User: The surface this nanobody covers is a patch of helices, strands and loops on a WYL domain protein from Bacillales.

The target, possibly one domain of that protein: MEATGTSRAEVRVNETPRTPLVLKIEPTGAYRIVDEFKEEDISKQEDGSFRVTSDMPSGEWLYQYLLSYGDLLEVIEPVSVRLEMRNRTTKMAEKYFR

The starting nanobody: QVQLVESGGGLVQAGDSLRLSCAASGRTSSLKAMAWFRQAPGKEREFVAAISLSRGLPYYADSVRGRFTISKDNAKNTVNLRMNSLKSEDTAIYYCAAAKKFRPSELLDTEHYDYWGQGTQVTVSS

This is the structural model for those sequences.
């Protein structure tokens, strides 16, 4: 069966800008990260958390993905993404103080 | 072996809605992600939307966010794409794709997907 994407020279492969991320994942998130990241990109830390590196496509979908972890995920790098997560989670928290 | 069959394409006016369906058959228990891509004449095949089959979480290209909704129906092994507020730039052949792994870093990459349908034409006239 011929795959529809066999002529890859004509396809400009995904040119969406990418963001290299460093994430900290709490131990209870381990079940999810082993499914979604390569083993070589996951490192268990001394405190039991996991350090995950990944070069992800930029865009609003990235924040949808990161926020899907709830409070199990912290963005360590880059600072720009870390700060935007702070902005969004602060706005979320404020809804519950009113 | 997994087969994907798209349906629901057609000719509509700008502002209209369409619902595409992708039925998966064969050894579907191995699938972890399904996605829609589209290709307009003279353009590269581009990512539209994906869904994690294990978590039910949807992901969208920025160009369709807020207008398109991807969802799954586990009982029928079907993934749907509801397309609202269609524009002429949405005109394309829409392809269903499926992968044996869900990897967010590779979600937009056509090489990530192991299986592809034959496509369904969507044409949006002004």
């Amino acid at each position: 069966m011929e795959a529809t994407g066999t002529s890859r020279a004509e396809v400009r492969v995904n040119e969406t800008p990418r963001t290299p991320l460093v994430l900290k994942i709490e131990p209870t998130g381990a079940y999810r990260i082993v499914d979604e990241f390569k083993e070589e990109d996951i490192s268990k830390q001394e405190d039991g958390s996991f350090r995950v590196t990944s070069d992800m496509p930029s865009g609003e979908w990235l924040y949808q993905y990161l926020l899907s972890y709830g409070d199990l995920l912290e963005v360590i790098e880059p600072v720009s993404v870390r700060l935007e997560m702070r902005n969004r989670t602060t706005k979320m928290a404020e809804k519950y103080f009113r | 072996q997994v087969q994907l069959v798209e349906s629901g394409g057609g000719l509509v006016q700008a502002g209209d809605s369409l619902r595409l369906s992708c039925a998966a058959s064969g050894r579907t228990s191995s699938l972890k992600a399904m996605a829609w891509f589209r290709q307009a004449p003279g353009k590269e095949r581009e990512f539209v939307a994906a869904i994690s089959l294990s978590r039910g979480l949807p992901y969208y290209a920025d160009s369709v966010r807020g207008r398109f909704t991807i969802s799954k129906d586990n009982a029928k092994n079907t993934v749907n794409l509801r397309m609202n507020s269609l524009k002429s730039e949405d005109t394309a052949i829409y392809y269903c794709a499926a992968a044996k792994k869900f990897r967010p870093s590779e979600l937009l990459d056509t090489e990530h997907y192991d299986y592809w349908g034959q496509g369904t034409q969507v044409t949006v006239s002004s």

How should I read the mutants?

Reply: Every structure and every effect on binding here is computed, not measured. Each mutation is in the nanobody and is compared with the baseline, the best design so far. Numbering runs sequentially along each chain rather than following an antibody scheme.

User: What does glycine in place of Pro104, in CDR3, do?

Reply: It gives a predicted loss. The proline ring nestles among the target's Glu36, Phe37, Met56, Trp61 and Tyr65, a largely hydrophobic cluster. Glycine only grazes this area, so it probably leaves space unfilled while loosening the loop.

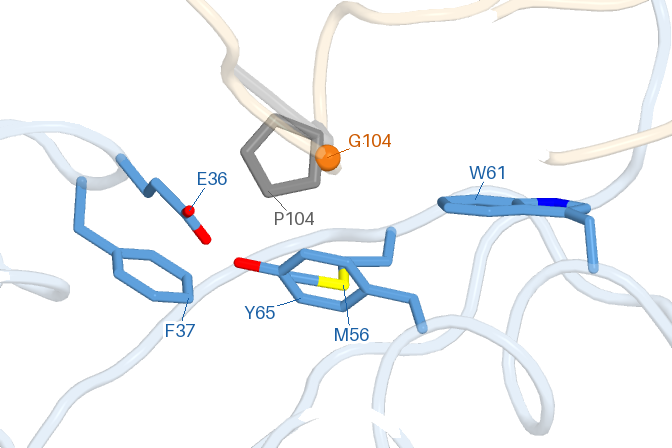
Glycine in place of Pro104 near target Phe37, Met56, Trp61 and Tyr65, with the old side chain gray, the new residue orange and the target blue. Throughout, dashed lines are the polar contacts of just the one model drawn; the discussion ignores those that don't recur across predictions.

User: And tyrosine in place of Arg103, next door?

Reply: That is predicted to be tolerated, with no real change. Arginine hydrogen-bonds to the backbone of target Phe37 and leans against Lys38. Tyrosine gives up the bond but lies along Glu36, Phe37 and Lys38, which may compensate. The starting design remains the baseline.

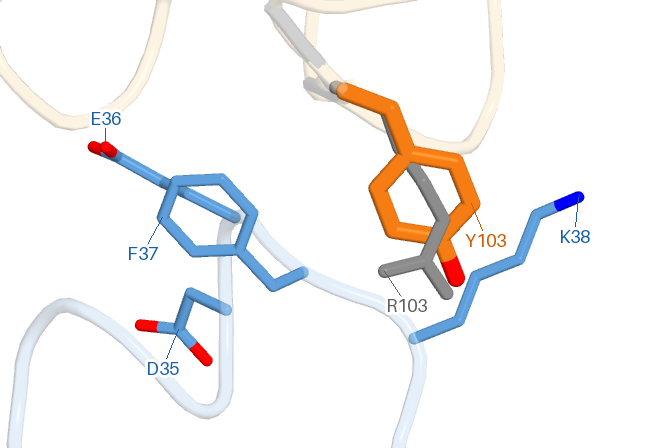
Tyrosine in place of Arg103, beside target Glu36, Phe37 and Lys38.

User: How does leucine in place of Ser105, also in CDR3, fare?

Reply: It is expected to hurt badly. Ser105 uses its backbone to hydrogen-bond with target Arg18. The leucine mutant cannot be placed reliably on the target, so there are no trustworthy contacts to explain the loss.

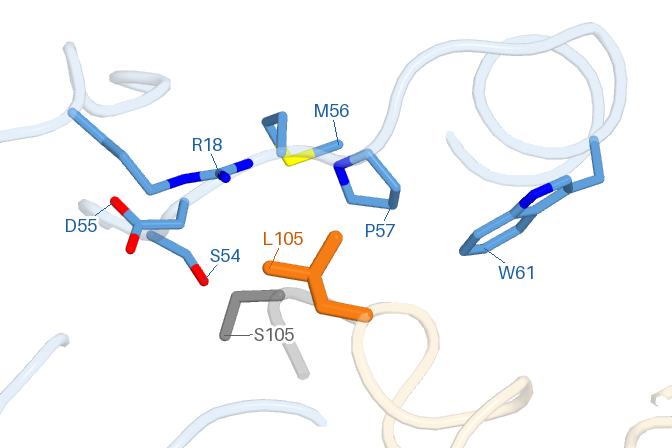
Leucine in place of Ser105, with target Arg18, Asp55, Met56 and Pro57.

User: What about methionine in place of Pro104?

Reply: The mutant is level with the baseline by the score and is not adopted. Methionine keeps the target's Met56, Trp61 and Tyr65 but lets go of Glu36 and Phe37. Elsewhere, binder Phe47 gains contact with Trp61, while binder Arg55 loses its salt bridge to Glu36. A flexible, nonpolar chain seems able to adapt to this cluster.

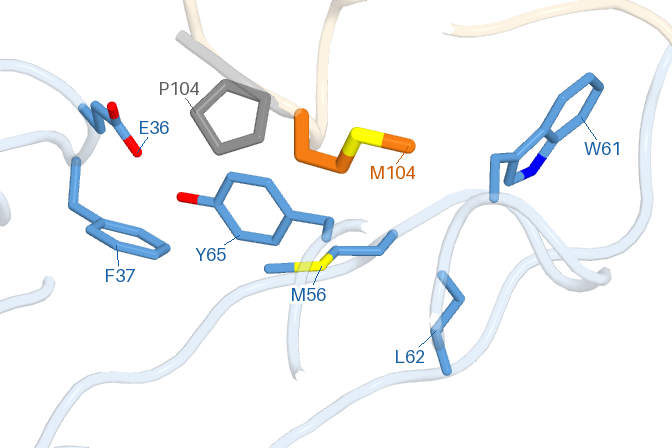
Methionine in place of Pro104, among target Met56, Trp61 and Tyr65.

User: In CDR2, what comes of isoleucine in place of Arg55?

Reply: It is computed to be about neutral, so the baseline stands. Arginine forms a salt bridge with target Glu36 and touches Tyr31, but also sits against the like-charged Arg32. Isoleucine only skims the surface, and the nanobody moves, letting its Lys32 pair with target Asp35 and its Leu57 meet Gln64 and Tyr65. These gains and the relief from repulsion may offset the lost bridge.

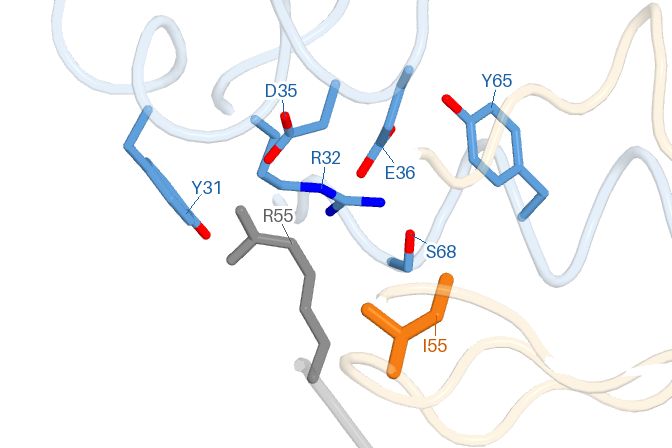
Isoleucine in place of Arg55, near target Tyr31, Arg32, Glu36 and Tyr65.

User: And glutamine in place of Pro104?

Reply: The result is a large predicted loss. Of proline's target partners, glutamine retains only Met56 and Tyr65. It is similar in length to the tolerated methionine, which suggests that its polar amide is a poor match for these hydrophobic surroundings.

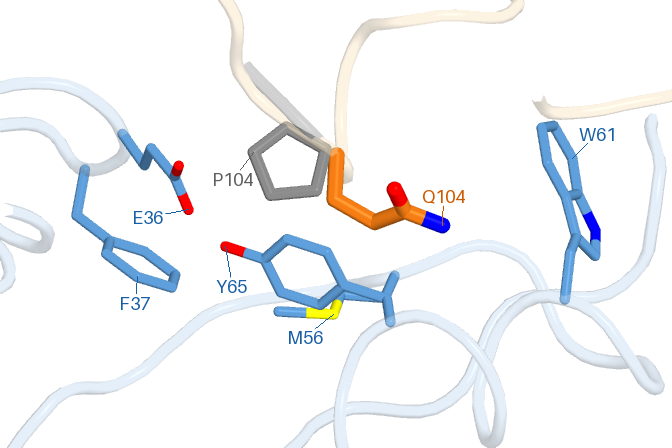
Glutamine in place of Pro104, with target Phe37, Met56, Trp61 and Tyr65.

User: Further along CDR3, what does alanine in place of Leu108 do?

Reply: It is predicted to be very damaging. Leucine rests against the target's Asn14, Thr16 and Pro57, whereas alanine makes no lasting contact. The nanobody settles differently, and its Tyr59 trades target Tyr65 for Pro57. Nonpolar bulk at 108 appears to help hold the binder in position.

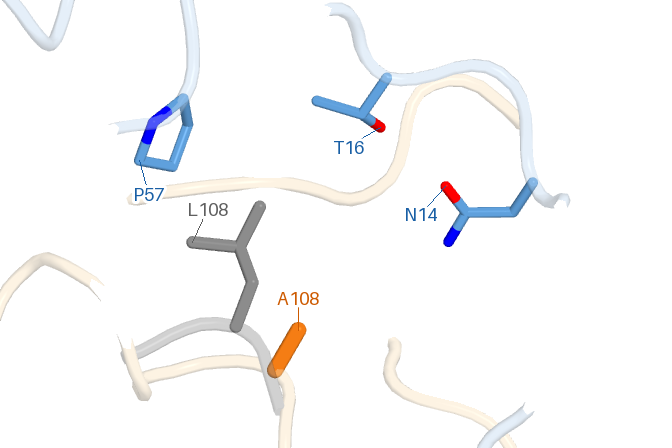
Alanine in place of Leu108, near target Asn14, Thr16 and Pro57.

User: How about alanine in place of Pro104?

Reply: This mutant is inferior by the score. Alanine reaches only Tyr65 of the target cluster that proline occupies. As with glycine, the likely trouble is too little side chain to fill the space.

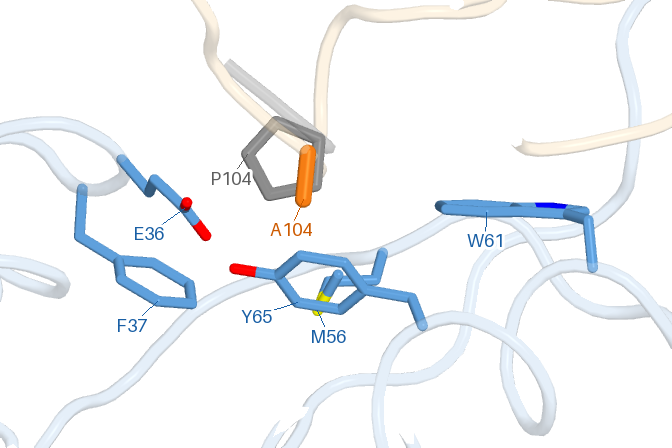
Alanine in place of Pro104, with target Phe37, Met56, Trp61 and Tyr65.

User: And isoleucine in place of Pro104?

Reply: It is computed to be strongly unfavorable. Isoleucine still touches the target's Phe37, Met56, Trp61 and Tyr65, and even adds a hydrogen bond between its backbone and that of Glu36. However, the nanobody is displaced and its Arg55 loses the salt bridge to Glu36. The contacts alone do not explain so large a drop; perhaps branching near the backbone fits less well than proline's ring or methionine's pliable chain.

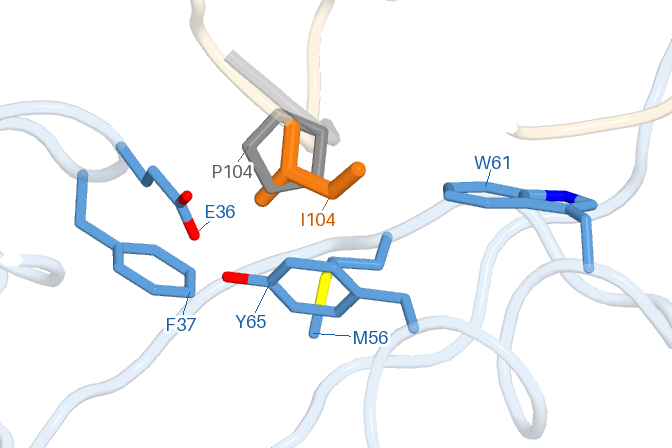
Isoleucine in place of Pro104, among target Glu36, Phe37, Met56, Trp61 and Tyr65.

User: What happens with leucine in place of Asp109, in CDR3?

Reply: The mutation is predicted to be tolerated but brings no gain, and is not kept. Aspartate has a hydrogen bond to target Asn14 and a salt bridge to Arg18. Leucine holds on to nothing, and the binder repositions. Those polar links apparently add little, perhaps because water competes for them.

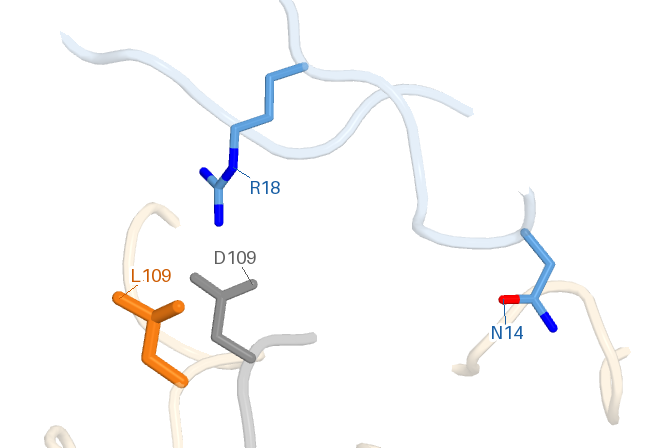
Leucine in place of Asp109, near target Asn14 and Arg18.

User: And methionine in place of Phe102, in the same loop?

Reply: That is expected to hurt. The phenyl ring lies against target Glu36 and Tyr65, while methionine merely brushes Asp35 and Glu36. The nanobody moves, gaining a salt bridge from its Lys32 to target Asp35 but losing the one from its Arg55 to Glu36. A flat aromatic ring probably suits Tyr65 better.

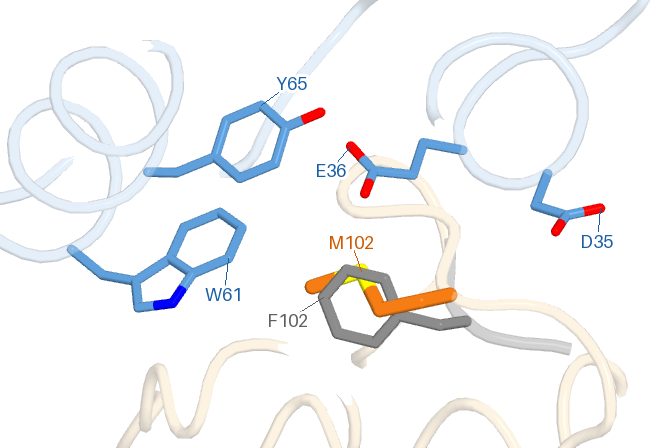
Methionine in place of Phe102, with target Asp35, Glu36, Trp61 and Tyr65.

User: What about threonine in place of the binder's Ser54, in CDR2?

Reply: There is essentially no predicted change. Neither residue stays in touch with the target, so the extra methyl group has nothing there to engage. The baseline is still the starting design.

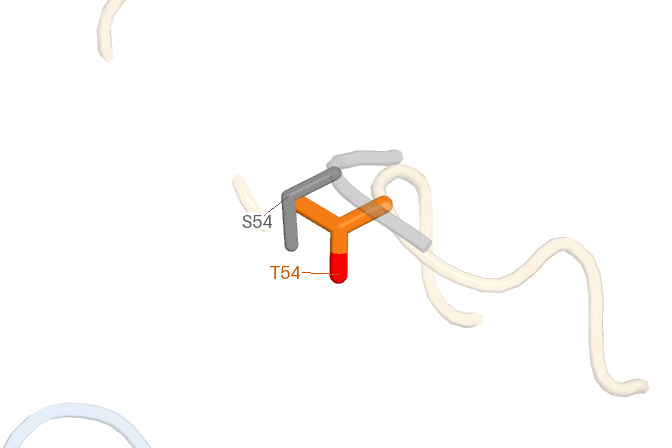
Threonine in place of Ser54, with no target residue close enough to draw.

User: How does tryptophan in place of Ser105 do?

Reply: It is far inferior by the score. As with leucine, no dependable arrangement of the complex emerges. Whether serine's backbone bond to target Arg18 survives is therefore unknown, and so is the cause of the drop.

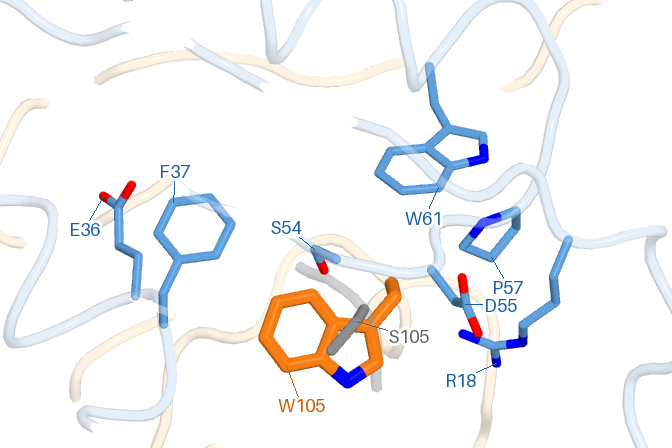
Tryptophan in place of Ser105, with target Arg18, Phe37, Asp55 and Trp61.

User: And tyrosine in place of Ser105?

Reply: This is a predicted gain, and the mutant becomes the baseline. Tyrosine keeps the backbone bond to target Arg18 and lays its ring against Phe37 and Lys38, while binder Arg103 releases Lys38. The added packing may account for the gain. Given the leucine and tryptophan results, bulk alone cannot be the reason.

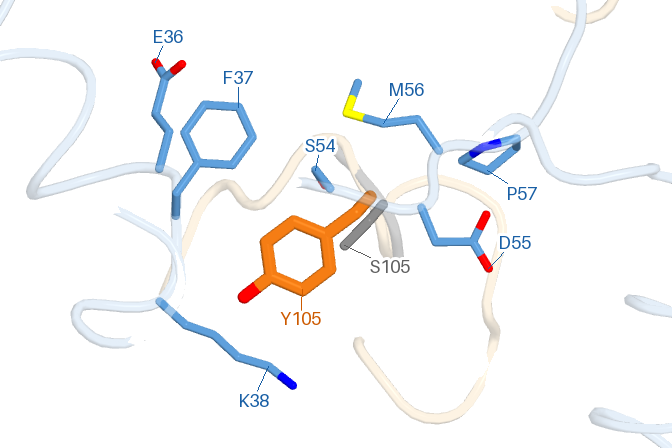
Tyrosine in place of Ser105, beside target Phe37 and Lys38.

User: From there, what does glycine in place of Tyr105 do?

Reply: It is computed to be unfavorable, so tyrosine stays. The backbone bond to target Arg18 persists, but the ring's contacts with Phe37 and Lys38 vanish, and binder Tyr59 parts from target Trp61. Binder Arg103 regains its bond to the Phe37 backbone, which seems insufficient compensation in this design.

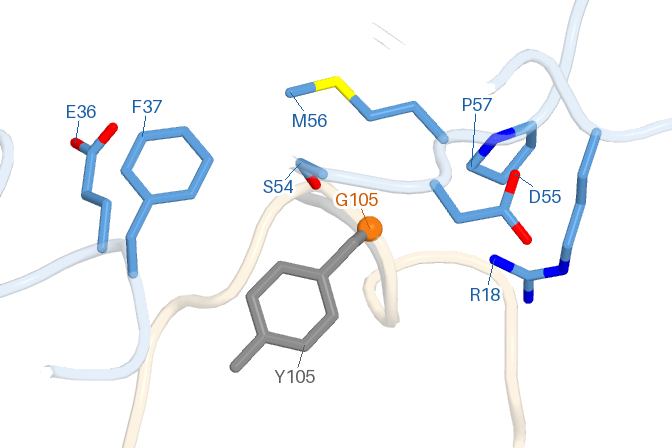
Glycine in place of Tyr105, with target Arg18, Phe37 and Met56.

User: What about proline in place of Arg103?

Reply: Proline is predicted to be severely damaging. In this baseline, arginine rests against target Glu36, while the mutant has no credible placement to inspect. Since tyrosine is tolerated here in the starting design, the problem may be proline's restricted backbone, directly before Pro104, more than the missing charge.

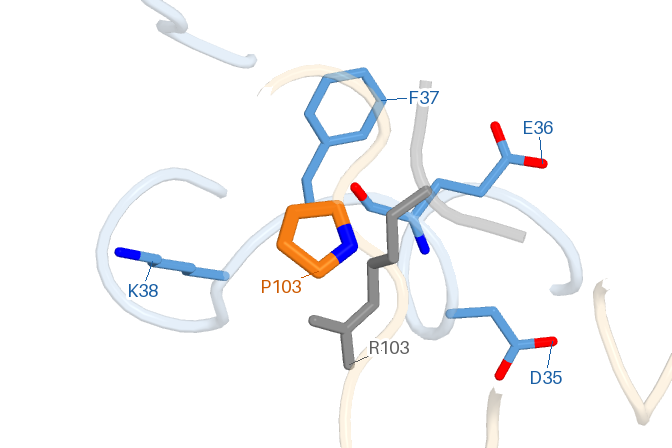
Proline in place of Arg103, near target Glu36, Phe37 and Lys38.

User: And glutamine in place of Glu111, in CDR3?

Reply: It is expected neither to help nor to hurt, and is not carried forward. Neither side chain makes a persistent contact with the target, so removing the charge probably matters little to the interface.

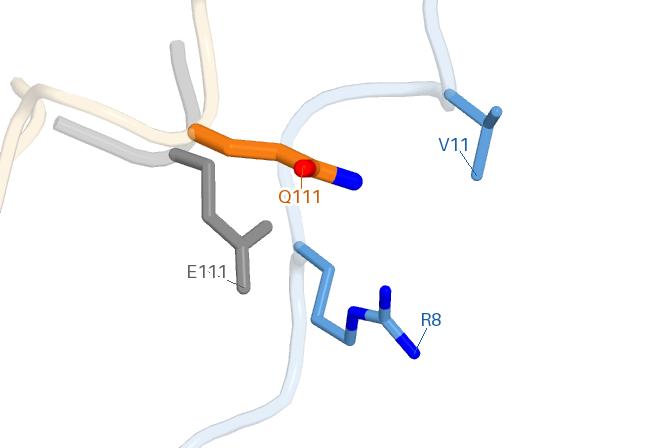
Glutamine in place of Glu111, with target Arg8 and Val11.

User: How does phenylalanine in place of Leu108 fare?

Reply: It is predicted to be advantageous, and joins Tyr105 in the new baseline. Leucine in this background touches the target's Thr16, Pro57 and Trp61, and phenylalanine has the same partners. Its broader ring may cover them more fully, a reading that also fits the large predicted loss with alanine.

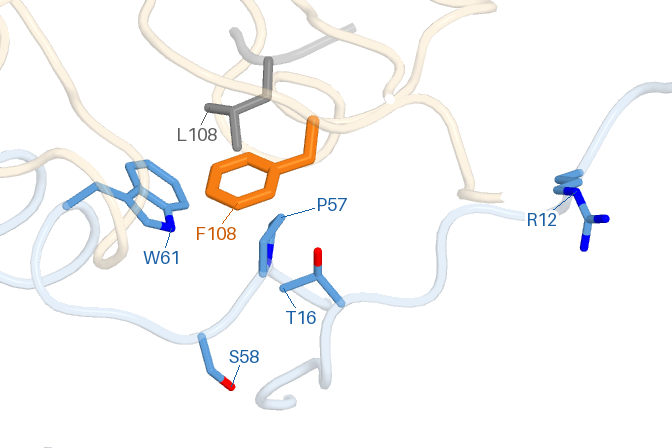
Phenylalanine in place of Leu108, against target Thr16, Pro57 and Trp61.

User: With Phe108 present, what does glycine in place of Tyr105 do?

Reply: Here it is superior by the score, and becomes the baseline. Glycine preserves the backbone bond to target Arg18. The tyrosine ring's contacts go, but binder Arg103 takes over Phe37 and Lys38 and hydrogen-bonds to the Phe37 backbone. With Leu108 the same mutation is a predicted loss, so its effect depends on context. Perhaps Phe108 supports the loop well enough for a flexible glycine to pay off, though the contacts do not settle this.

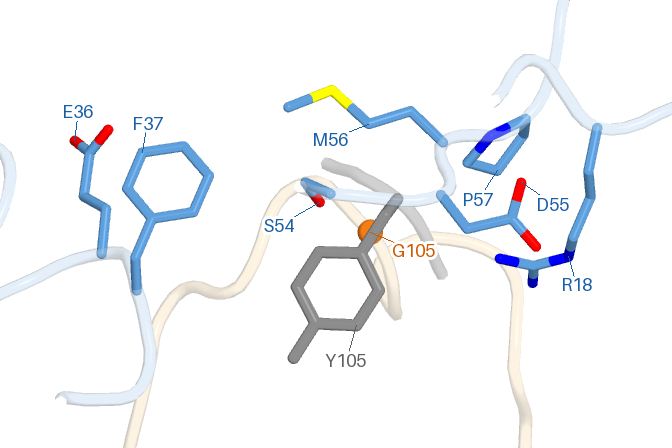
Glycine in place of Tyr105 in the Phe108 background, with target Arg18, Phe37 and Met56.

User: Which design comes out best overall?

Reply: The one with glycine in place of Ser105 and phenylalanine in place of Leu108. It shows a large predicted gain over the start, and its interface is modelled with confidence.

Its sequence: QVQLVESGGGLVQAGDSLRLSCAASGRTSSLKAMAWFRQAPGKEREFVAAISLSRGLPYYADSVRGRFTISKDNAKNTVNLRMNSLKSEDTAIYYCAAAKKFRPGELFDTEHYDYWGQGTQVTVSS

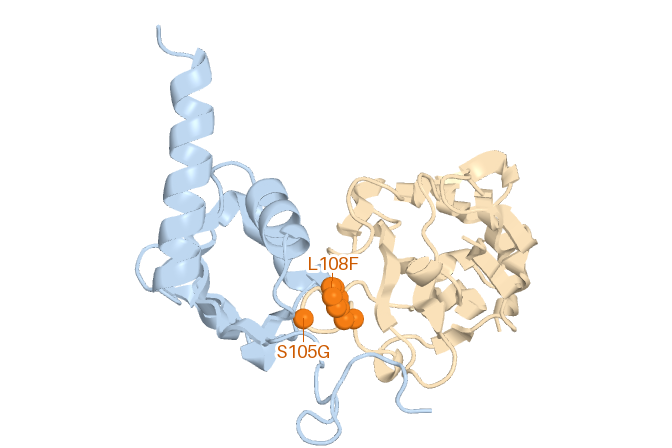
The final complex, with the target pale blue, the binder pale orange and the changed positions, 105 and 108, as orange spheres.

User: So what does this target want from a binder?

Reply: The predictions favor a CDR3 that fits closely over the target's hydrophobic residues. At binder position 104, they favor proline among Phe37, Met56, Trp61 and Tyr65, with methionine a tolerated alternative. They also favor an aromatic ring at 102, against Glu36 and Tyr65, and a large nonpolar side chain at 108, best of those tried phenylalanine, over Thr16, Pro57 and Trp61. In the final model, the binder's Tyr59 and Leu107 add to the cover on Trp61.

Position 105 bonds to target Arg18 through its backbone, and the preferred residue depends on the rest of the loop: tyrosine with Leu108, glycine with Phe108. In the glycine design, binder Arg103 lies along the target's Glu36, Phe37 and Lys38.

Salt bridges join binder Arg55, Arg65, Glu106 and Asp109 to target Glu36, Glu60, Lys38 and Arg18, respectively. Those at 55 and 109 appear dispensable in the starting design, and the others are untested. The mutations at binder positions 54 and 111, which make no lasting contact, offer no predicted benefit.

The predictions argue against glycine, alanine, glutamine or isoleucine at 104, methionine at 102, proline at 103, leucine or tryptophan at 105, and alanine at 108.